A glutamate near the end of an acidic helix stood out on the target, a Fis family transcriptional regulator from Halorhodospira. The starting nanobody gathered much of its CDR3 loop around this one residue, meeting it with a positive charge, backbone hydrogen bonds and side-chain packing.

Target sequence: MPERFSGAGRALISTVCTATTLLLAGAVQAAGGVDINAASADELASVLNGVGEARAEAIIEEREANGPFQDAEDLSRVSGVGPATLEENREQIRVDGAD

Starting nanobody: DVQLVESGGGLVQAGGSLRVSCAASGRTISDYTMGWFRQAPGKEREFVAAIPPFTGKTYYADSVKGRFTISRDSAKNTVYLQMNSLKPEDTAVYYCAARRRGAGGRINYESSYDYWGQGTQVTVSS

Modelled complex:
């Protein structure tokens, strides 16, 4: 059965890469963030840039001790999460249940 | 499972100091938020203090802040509550409690703690 691209398999690899680029643009639109009021330490550390295991655990401890975060800016009450960290991750931070 | 046994309660005069201890067994406390609660006669059990396992940051009820200090000794698998400037209204049974980190809920809600000790009586005389 001939391929739809009517070329050799090597040439189709290049075409597939171009189509993959188009799909990545769509995937960027569909990319989710992390809910800082519900996520595990592993999820926080994997999604948030500049947030390793130590900061991820501190985020969880803070929300359990002083209550859920009200908005993304409220994450700054966690030691080691400053303005640069917030701005770097703003697109990734979700705050479910905050009204 | 973690088993908790409190000790060090007793009778102390107002203004005095007392340290209660909570020895844990079965599991290391390094994975748990440890807390102290107390219940005065005829009252609901209330939050006193907590120490989460990772940051070691300490949290206190407003009524004891500045007077009580929670700490832990991981090598002895033991949590302490140092009580200074004691008042008659601190008279209660003091309970040690444990909850896993990241278990949800709040560290000052007794409903979020899964493991409890038997309690130790602290009596503060006038």
């Amino acid at each position: 059965m001939p391929e739809r691209f009517s070329g050799a398999g090597r040439a189709l690899i290049s075409t597939v890469c171009t189509a993959t680029t188009l799909l990545l643009a769509g995937a960027v639109q569909a990319a989710g963030g992390v809910d800082i009021n519900a996520a595990s330490a592993d999820e926080l550390a994997s999604v948030l840039n500049g947030v390793g295991e130590a900061r991820a655990e501190a985020i969880i401890e803070e929300r359990e001790a002083n209550g859920p975060f009200q908005d993304a800016e409220d994450l700054s009450r966690v030691s080691g999460v400053g303005p640069a960290t917030l701005e770097e991750n703003r697109e990734q931070i979700r705050v479910d249940g905050a009204d | 499972d973690v088993q908790l046994v409190e000790s060090g309660g007793g009778l102390v005069q107002a203004g005095g100091s007392l340290r209660v201890s909570c020895a844990a067994s079965g599991r290391t406390i390094s994975d748990y938020t440890m807390g102290w609660f107390r219940q005065a006669p005829g009252k609901e059990r209330e939050f006193v203090a907590a120490i989460p396992p990772f940051t070691g940051k300490t949290y206190y009820a407003d009524s004891v802040k500045g007077r009580f200090t929670i700490s832990r000794d991981s090598a002895k698998n033991t949590v302490y509550l140092q009580m200074n400037s004691l008042k008659p209204e601190d008279t209660a049974v003091y309970y040690c409690a444990a909850r896993r980190r990241g278990a949800g809920g709040r560290i000052n809600y007794e409903s979020s703690y899964d493991y409890w000790g038997q309690g130790t009586q602290v009596t503060v005389s006038s």

That glutamate was Glu64. Along the same target helix lay Glu57, Glu61 and Glu62, interspersed with Ala54, Ala58 and Ala65, a stretch covered mainly by the binder's CDR2. Numbering runs sequentially along each chain and follows no antibody scheme.

Structures and outcomes alike were computed rather than measured, reflecting how a prediction model judged each interface. Each mutant was made from the incumbent, the best design so far, and compared with it. All substitutions were in the binder.

## Pro52→Phe + Arg99→Lys

Pro52 in CDR2 rested on target Glu61, and Arg99 in CDR3 formed a salt bridge with target Glu64. With both replaced, the mutant ranked higher and became the incumbent.

Phe52 spread across target Glu61, Glu64 and Ala65, while Lys99 kept the salt bridge. Elsewhere, binder Lys57 lost its bridge to target Glu62, and binder Gly102 its backbone hydrogen bond to Glu64. Contacts were thus traded, and this pair alone could not show which substitution had helped.

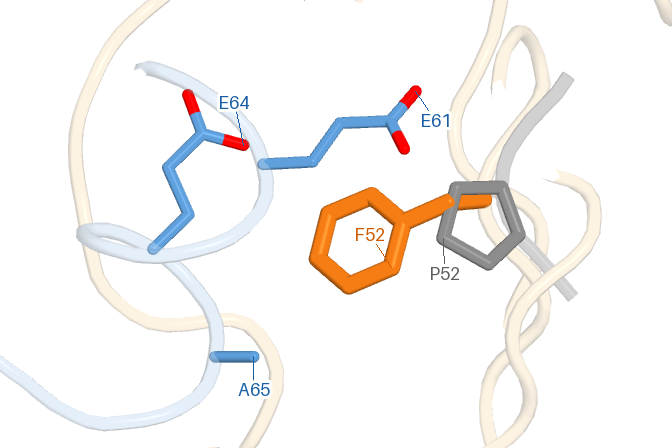
Pro52→Phe beside Glu61, Glu64 and Ala65, with the old side chain gray, the new one orange and the target residues blue. Each close-up shows one of several predicted models, with close polar atoms joined by dashes; only those that persist from model to model count as bonds in the text.

## Phe54→Gln + Arg106→Leu

Phe54 in CDR2 lay against target Ala54 and Glu57, with a backbone hydrogen bond to Glu61. Arg106 in CDR3 hydrogen-bonded to the target backbone at Glu64 and Ala65 and leaned on Glu64 and Gly67. The modelled interface improved, and both substitutions were carried forward.

Gln54 retained the phenylalanine's contacts and added packing against Glu61, whereas Leu106 touched only Glu64. A polar amide may suit these carboxylates better than an aromatic ring, although its contribution could not be separated from the leucine's.

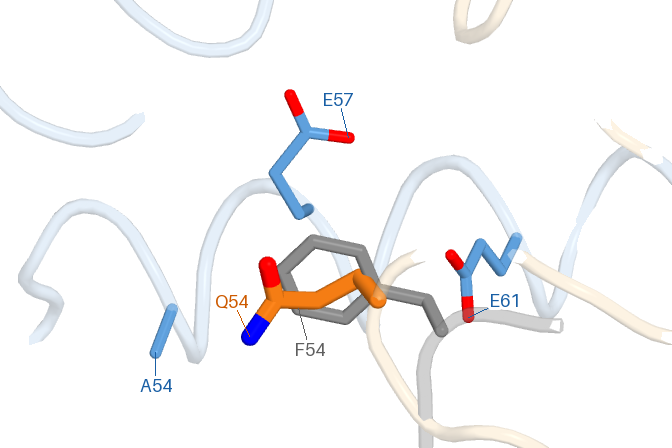
Phe54→Gln with target Ala54, Glu57 and Glu61.

## Tyr115→Trp

Tyr115, at the end of CDR3, had no lasting contact with the target. The tryptophan mutant ranked about level with the incumbent and was not kept. The larger ring found no steady partner either, so the position probably lay too far from the interface for this exchange to matter.

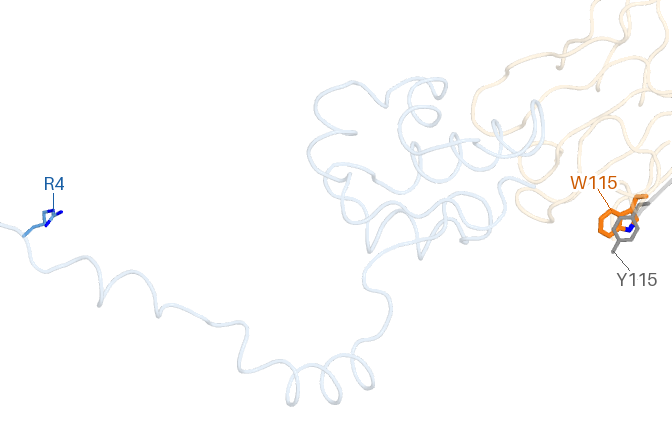
Tyr115→Trp with target Arg4.

## Ala103→Phe + Gly104→Phe

In CDR3, Ala103 grazed target Glu64, and Gly104 hydrogen-bonded to it through the backbone. The calculation strongly disfavored the double phenylalanine, and the incumbent stayed.

Phe103 still only brushed Glu64, while Phe104 lost the hydrogen bond and scarcely reached target Asn37. Two bulky rings probably prevented the loop from bringing its backbone close to the glutamate.

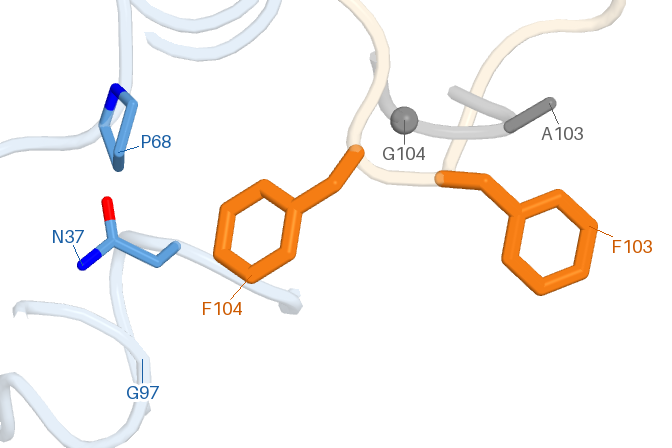
Ala103→Phe + Gly104→Phe with target Asn37, Pro68 and Gly97, the old binder laid onto the new pose.

## Tyr59→Arg + Ala103→Val

Tyr59 in CDR2 covered target Ala65, and Ala103 sat at the edge of target Glu64. By the model, this mutant was less likely to bind, and it was set aside.

Arg59 made only glancing contact with target Glu62, Ala65 and Asn66, Val103 gained nothing, and binder Ile107 lost its packing against Ala65. Poorer cover of that alanine's methyl group was a plausible cause, with no new salt bridge to compensate.

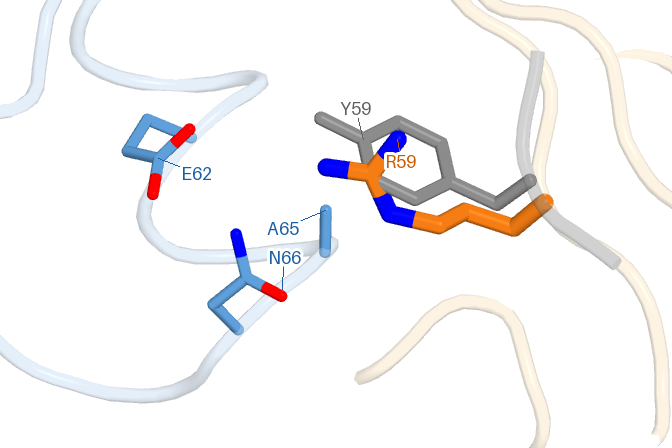
Tyr59→Arg with target Glu62, Ala65 and Asn66.

## Phe52→Leu + Gly104→Thr

Phe52 spanned target Glu61, Glu64 and Ala65, while Gly104 offered its backbone to Glu64. The mutant ranked far lower and was dropped.

Leu52 reached only Glu61, and Thr104 had no steady contact. New CDR2 contacts did not make up the difference: binder Pro53 packed against target Glu61, Lys57 bridged to Glu62, and Tyr59 hydrogen-bonded to Asn66. A branched threonine may have distorted a turn suited to glycine, though the leucine could also have contributed.

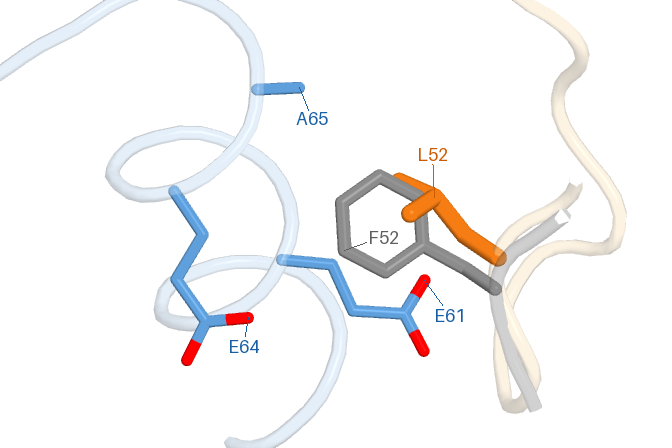
Phe52→Leu with target Glu61, Glu64 and Ala65.

## Thr55→Ile + Leu106→Val

Thr55 in CDR2 sat against target Ala58 and Glu61, bonding to the latter through both backbone and hydroxyl. Leu106 leaned on target Glu64. The modelled interface deteriorated sharply, leaving the incumbent in place.

The binder could no longer be positioned reliably, so new contacts could not be read. Isoleucine lacks a hydroxyl to offer the carboxylate, which was one likely cost. The shorter valine may have been another.

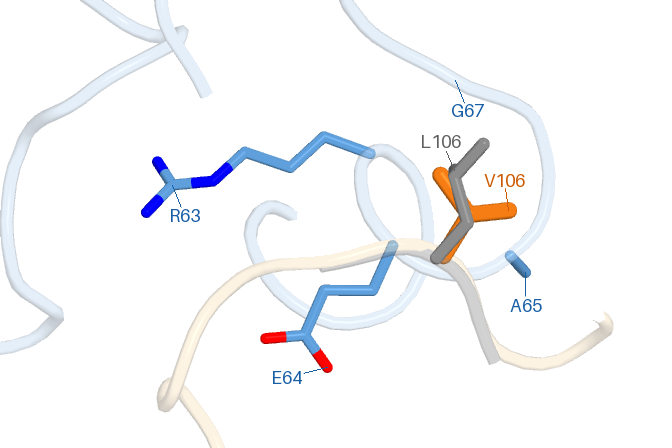
Leu106→Val with target Arg63, Glu64, Ala65 and Gly67.

## Gly105→Thr

Gly105 in CDR3 only skimmed target Glu64. Threonine left the ranking essentially unchanged and was not adopted.

Thr105 remained just as marginal, although the pose shifted and binder Ala103 gained a backbone hydrogen bond to Glu64. The position apparently had room for a small side chain but drew no benefit from it.

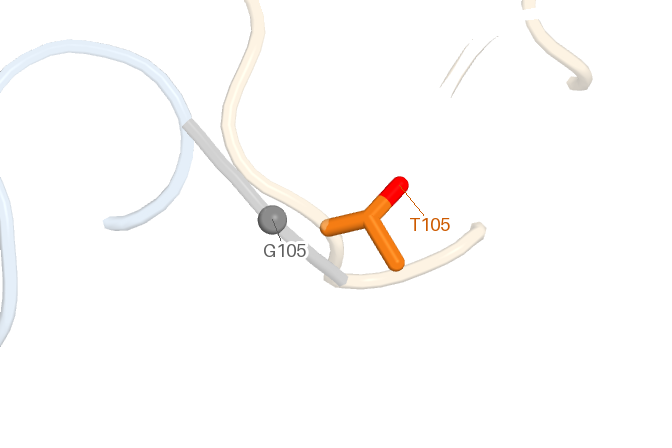
Gly105→Thr, with no target residue near enough to be drawn.

## Gln54→Arg + Lys99→Leu

Gln54 packed along target Ala54, Glu57 and Glu61, and Lys99 paired with target Glu64. This mutant greatly underperformed in silico and was discarded.

Arg54 kept the backbone hydrogen bond to Glu61 but none of the packing, and Leu99 had no stable target contact. Net charge was unchanged, suggesting that the placement of a positive group mattered more than the total. Either loss could have driven the decline.

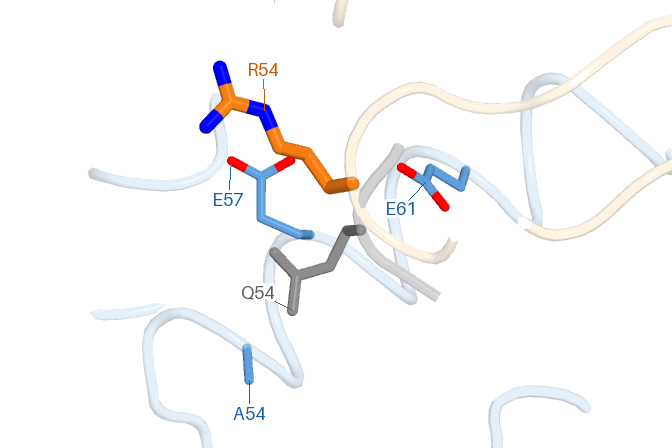
Gln54→Arg with target Ala54, Glu57 and Glu61.

## Phe52→Pro

This substitution restored the starting residue in place of the ring lying over target Glu61, Glu64 and Ala65. It was strongly favored by the calculation, and the mutant became the incumbent.

Pro52 touched only Glu61, but other binder residues did more. Pro53 settled against Glu61, Lys57 regained its salt bridge to target Glu62, and Arg101 packed against target Glu57. Proline's constrained backbone probably shaped CDR2 to fit the helix. In hindsight, the first mutant's gain may have come from Lys99 despite the phenylalanine, although the surrounding sequence had since changed.

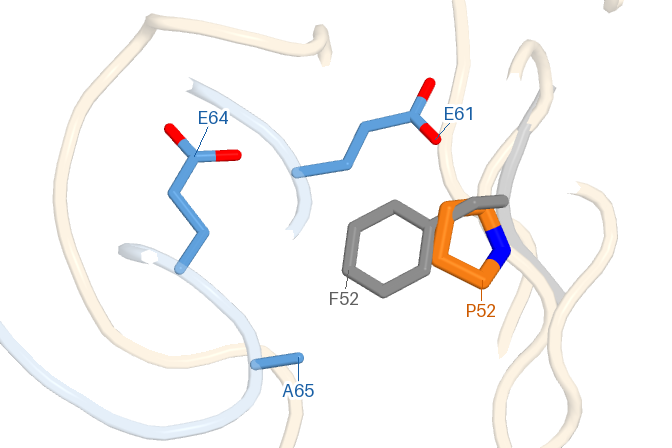
Phe52→Pro with target Glu61, Glu64 and Ala65.

## Lys57→Arg + Lys99→Leu

The two lysines formed salt bridges, Lys57 with target Glu62 and Lys99 with target Glu64. The model judged the mutant far less likely to bind, and both lysines stayed.

No trustworthy pose emerged. Arginine preserved one charge while leucine removed the other, and Leu99 had now appeared in two steep declines. That made it the likelier cause, though it was never tested alone.

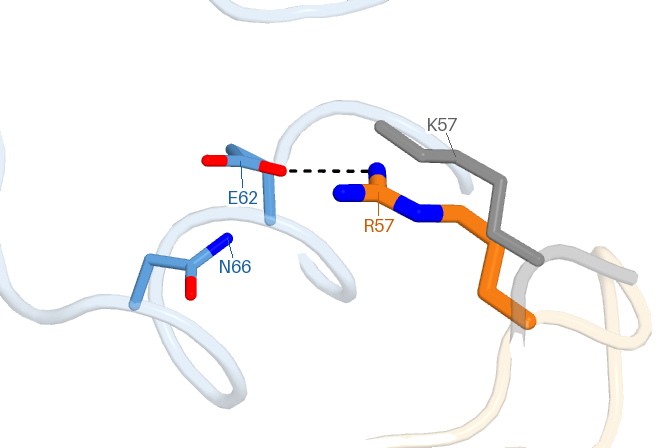
Lys57→Arg with target Glu62 and Asn66.

## Gly102→Arg

In the incumbent, Gly102 of CDR3 made a backbone hydrogen bond to target Glu64. The arginine mutant ranked far lower and was not retained.

In a shifted pose, Arg102 formed salt bridges with target Asp42, Glu53 and Glu57, packed against Ala41 and Glu57, and bonded backbone to backbone with Ala41. Binder Gln54 gained packing on target Glu61 while Pro53 lost it, and binder Arg101 left target Ile60. So many new contacts did not readily explain the decline. The arginine may have pulled the loop from a better arrangement around Glu64.

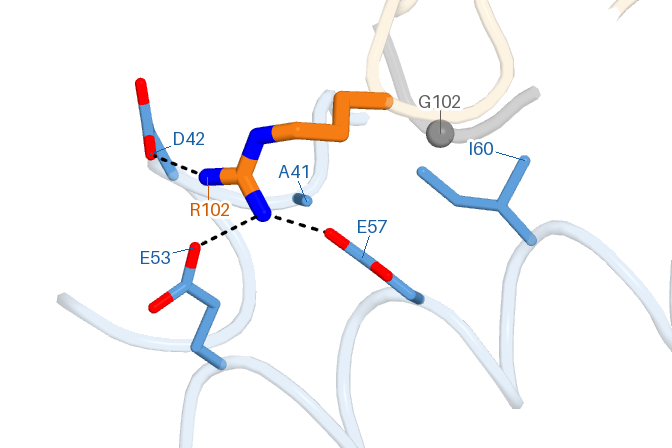
Gly102→Arg with target Ala41, Asp42, Glu53, Glu57 and Ile60, the old binder laid onto the new pose.

## Gly104→Asn + Leu106→Pro

Both CDR3 residues held target Glu64, Gly104 by a backbone hydrogen bond and Leu106 by packing. The pair was heavily disfavored by the calculation, and the incumbent stood.

The predicted placement was too uncertain to interpret. Losing glycine's flexibility and adding proline's rigidity could each have disturbed the turn. Every replacement of Gly104 had fared poorly, though always alongside another substitution.

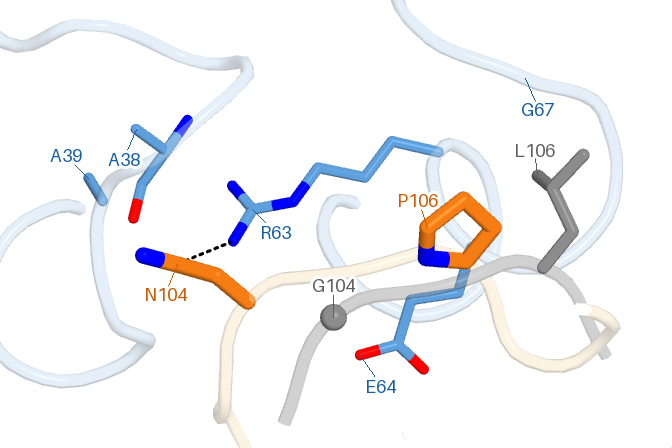
Gly104→Asn + Leu106→Pro with target Ala38, Ala39, Arg63, Glu64 and Gly67.

## Pro52→Leu + Gly105→Phe

Pro52 rested against target Glu61, and Gly105 lay at the fringe of target Glu64. The modelled interface deteriorated severely, so neither substitution was kept.

Leu52 and Phe105 made much the same contacts as their predecessors, but binder Gly104 lost its backbone bond to Glu64. Leucine may have relaxed the shape that proline imposed on CDR2, or phenylalanine may have been too large where threonine had been tolerated.

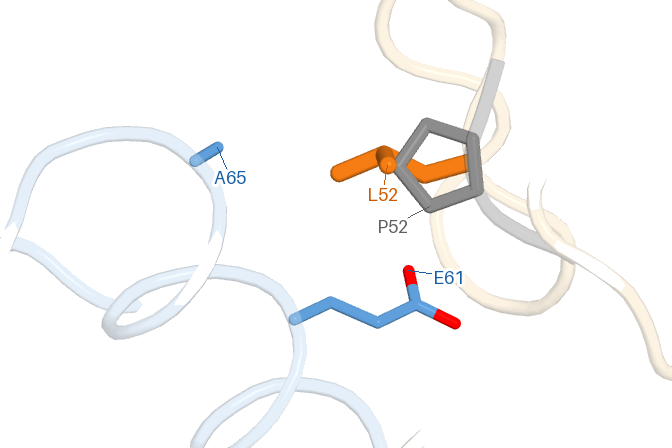
Pro52→Leu with target Glu61 and Ala65.

## Gly56→Phe + Ile107→Thr

Gly56 in CDR2 had no steady target contact. Ile107 in CDR3 packed against target Glu64 and Ala65 and shared a backbone-to-backbone hydrogen bond with Glu64. The mutant underperformed by a wide margin in silico and was rejected.

The model found no dependable pose. Threonine would offer less hydrophobic surface to Ala65, and phenylalanine might strain CDR2, but the two effects could not be separated.

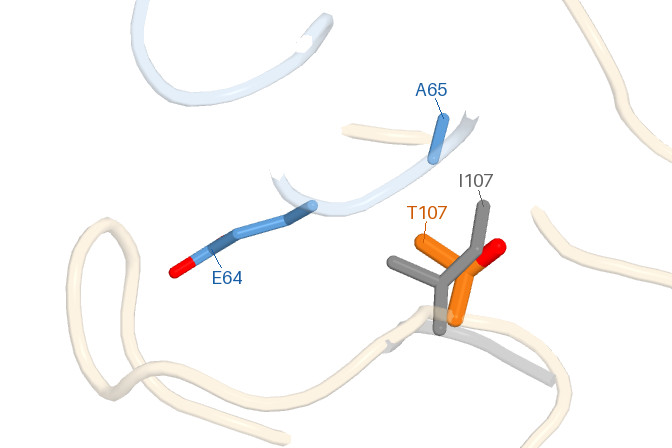
Ile107→Thr with target Glu64 and Ala65, the mutant laid onto the earlier design's pose.

## Gly56→Arg

Here Gly56, which had no regular partner on the target, was replaced alone. The mutant was far less likely to bind, by the model, and glycine stayed.

Its pose was unreliable, and contacts offered no explanation. Glycine readily adopts backbone angles that are costly for other residues, so it may have permitted the turn that presented binder Thr55 and Lys57 to the helix.

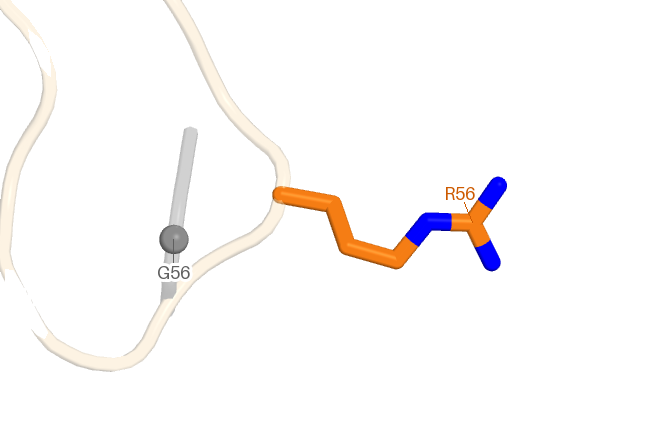
Gly56→Arg, with no target residue close enough to appear.

## Tyr59→Asn + Arg101→Asn

Tyr59 covered target Ala65. Arg101 in CDR3 lay along target Glu57, Ile60 and Glu61, forming salt bridges with both glutamates. With two asparagines the design ranked far lower, and the incumbent remained.

The complex could not be modelled with confidence. Short, neutral asparagine presumably replaced neither the tyrosine's broad face nor the arginine's reach and charge.

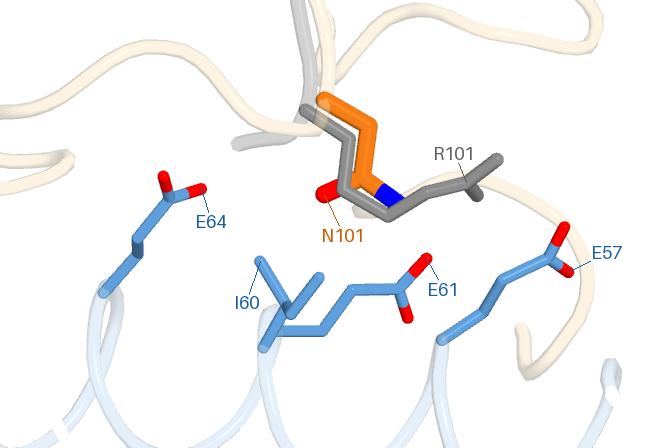
Arg101→Asn with target Glu57, Ile60, Glu61 and Glu64, the mutant laid onto the earlier design's pose.

## Gly56→Ala + Lys57→Asp

Gly56 made no persistent contact, while its neighbour Lys57 paired with target Glu62. The calculation strongly disfavored this mutant, and it was not carried forward.

No convincing pose was found. Aspartate would put a negative charge beside Glu62, probably turning attraction into repulsion, and even alanine's methyl group may have been unwelcome in the turn.

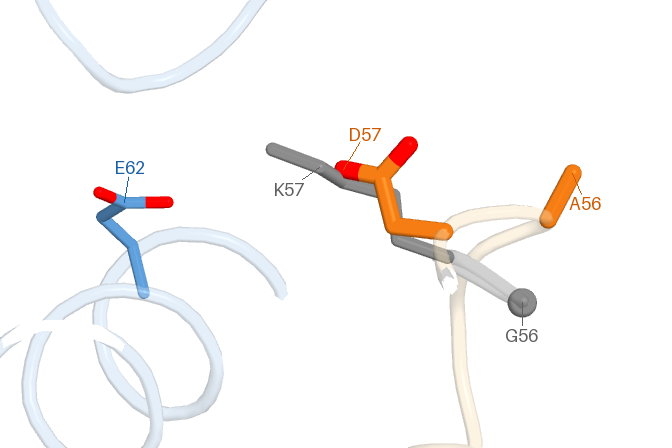
Gly56→Ala + Lys57→Asp with target Glu62, the mutant laid onto the earlier design's pose.

## What this target wants from a binder

The best design overall was the one produced by Phe52→Pro. It differed from the start by Phe54→Gln + Arg99→Lys + Arg106→Leu, ranked far higher, and had a confidently predicted interface.

Final nanobody: DVQLVESGGGLVQAGGSLRVSCAASGRTISDYTMGWFRQAPGKEREFVAAIPPQTGKTYYADSVKGRFTISRDSAKNTVYLQMNSLKPEDTAVYYCAAKRRGAGGLINYESSYDYWGQGTQVTVSS

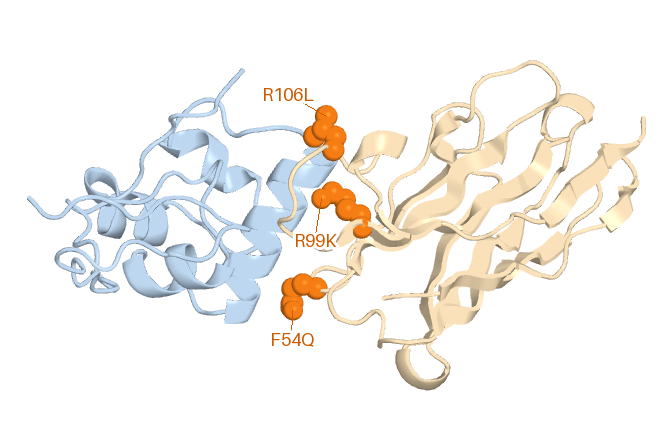
The final complex, with the target pale blue, the binder pale orange and the side chains that differ from the start as orange spheres.

The predictions favored positive side chains placed precisely along the acidic helix: binder Lys57 at target Glu62, Lys99 at Glu64, and Arg101 across Glu57 and Glu61. Every mutant that removed one of these charges ranked far lower, though each carried a second substitution. Extra arginines at binder positions 54, 56, 59 or 102 appeared only in lower-ranked designs.

Around target Glu61, the model preferred a CDR2 with Pro52 and Pro53 for packing and probably shape, the polar Gln54, and the hydroxyl of Thr55. Proline at position 52 outranked phenylalanine even though it touched less of the target. Around target Glu64, the favored binder used the backbones of Gly102, Gly104 and Ile107 for hydrogen bonds and Leu106 for packing, while the nonpolar surfaces of Ile107 and Tyr59 covered target Ala65.

The predictions argued against replacing the binder's Gly56 or Gly102, where arginine alone was very costly. Paired substitutions also cautioned against changing Gly104, crowding the CDR3 turn with rings, removing the Thr55 hydroxyl or placing an acid opposite target Glu62. Overall, they favored keeping loop shapes that brought backbone and charge to the glutamates over adding larger side chains.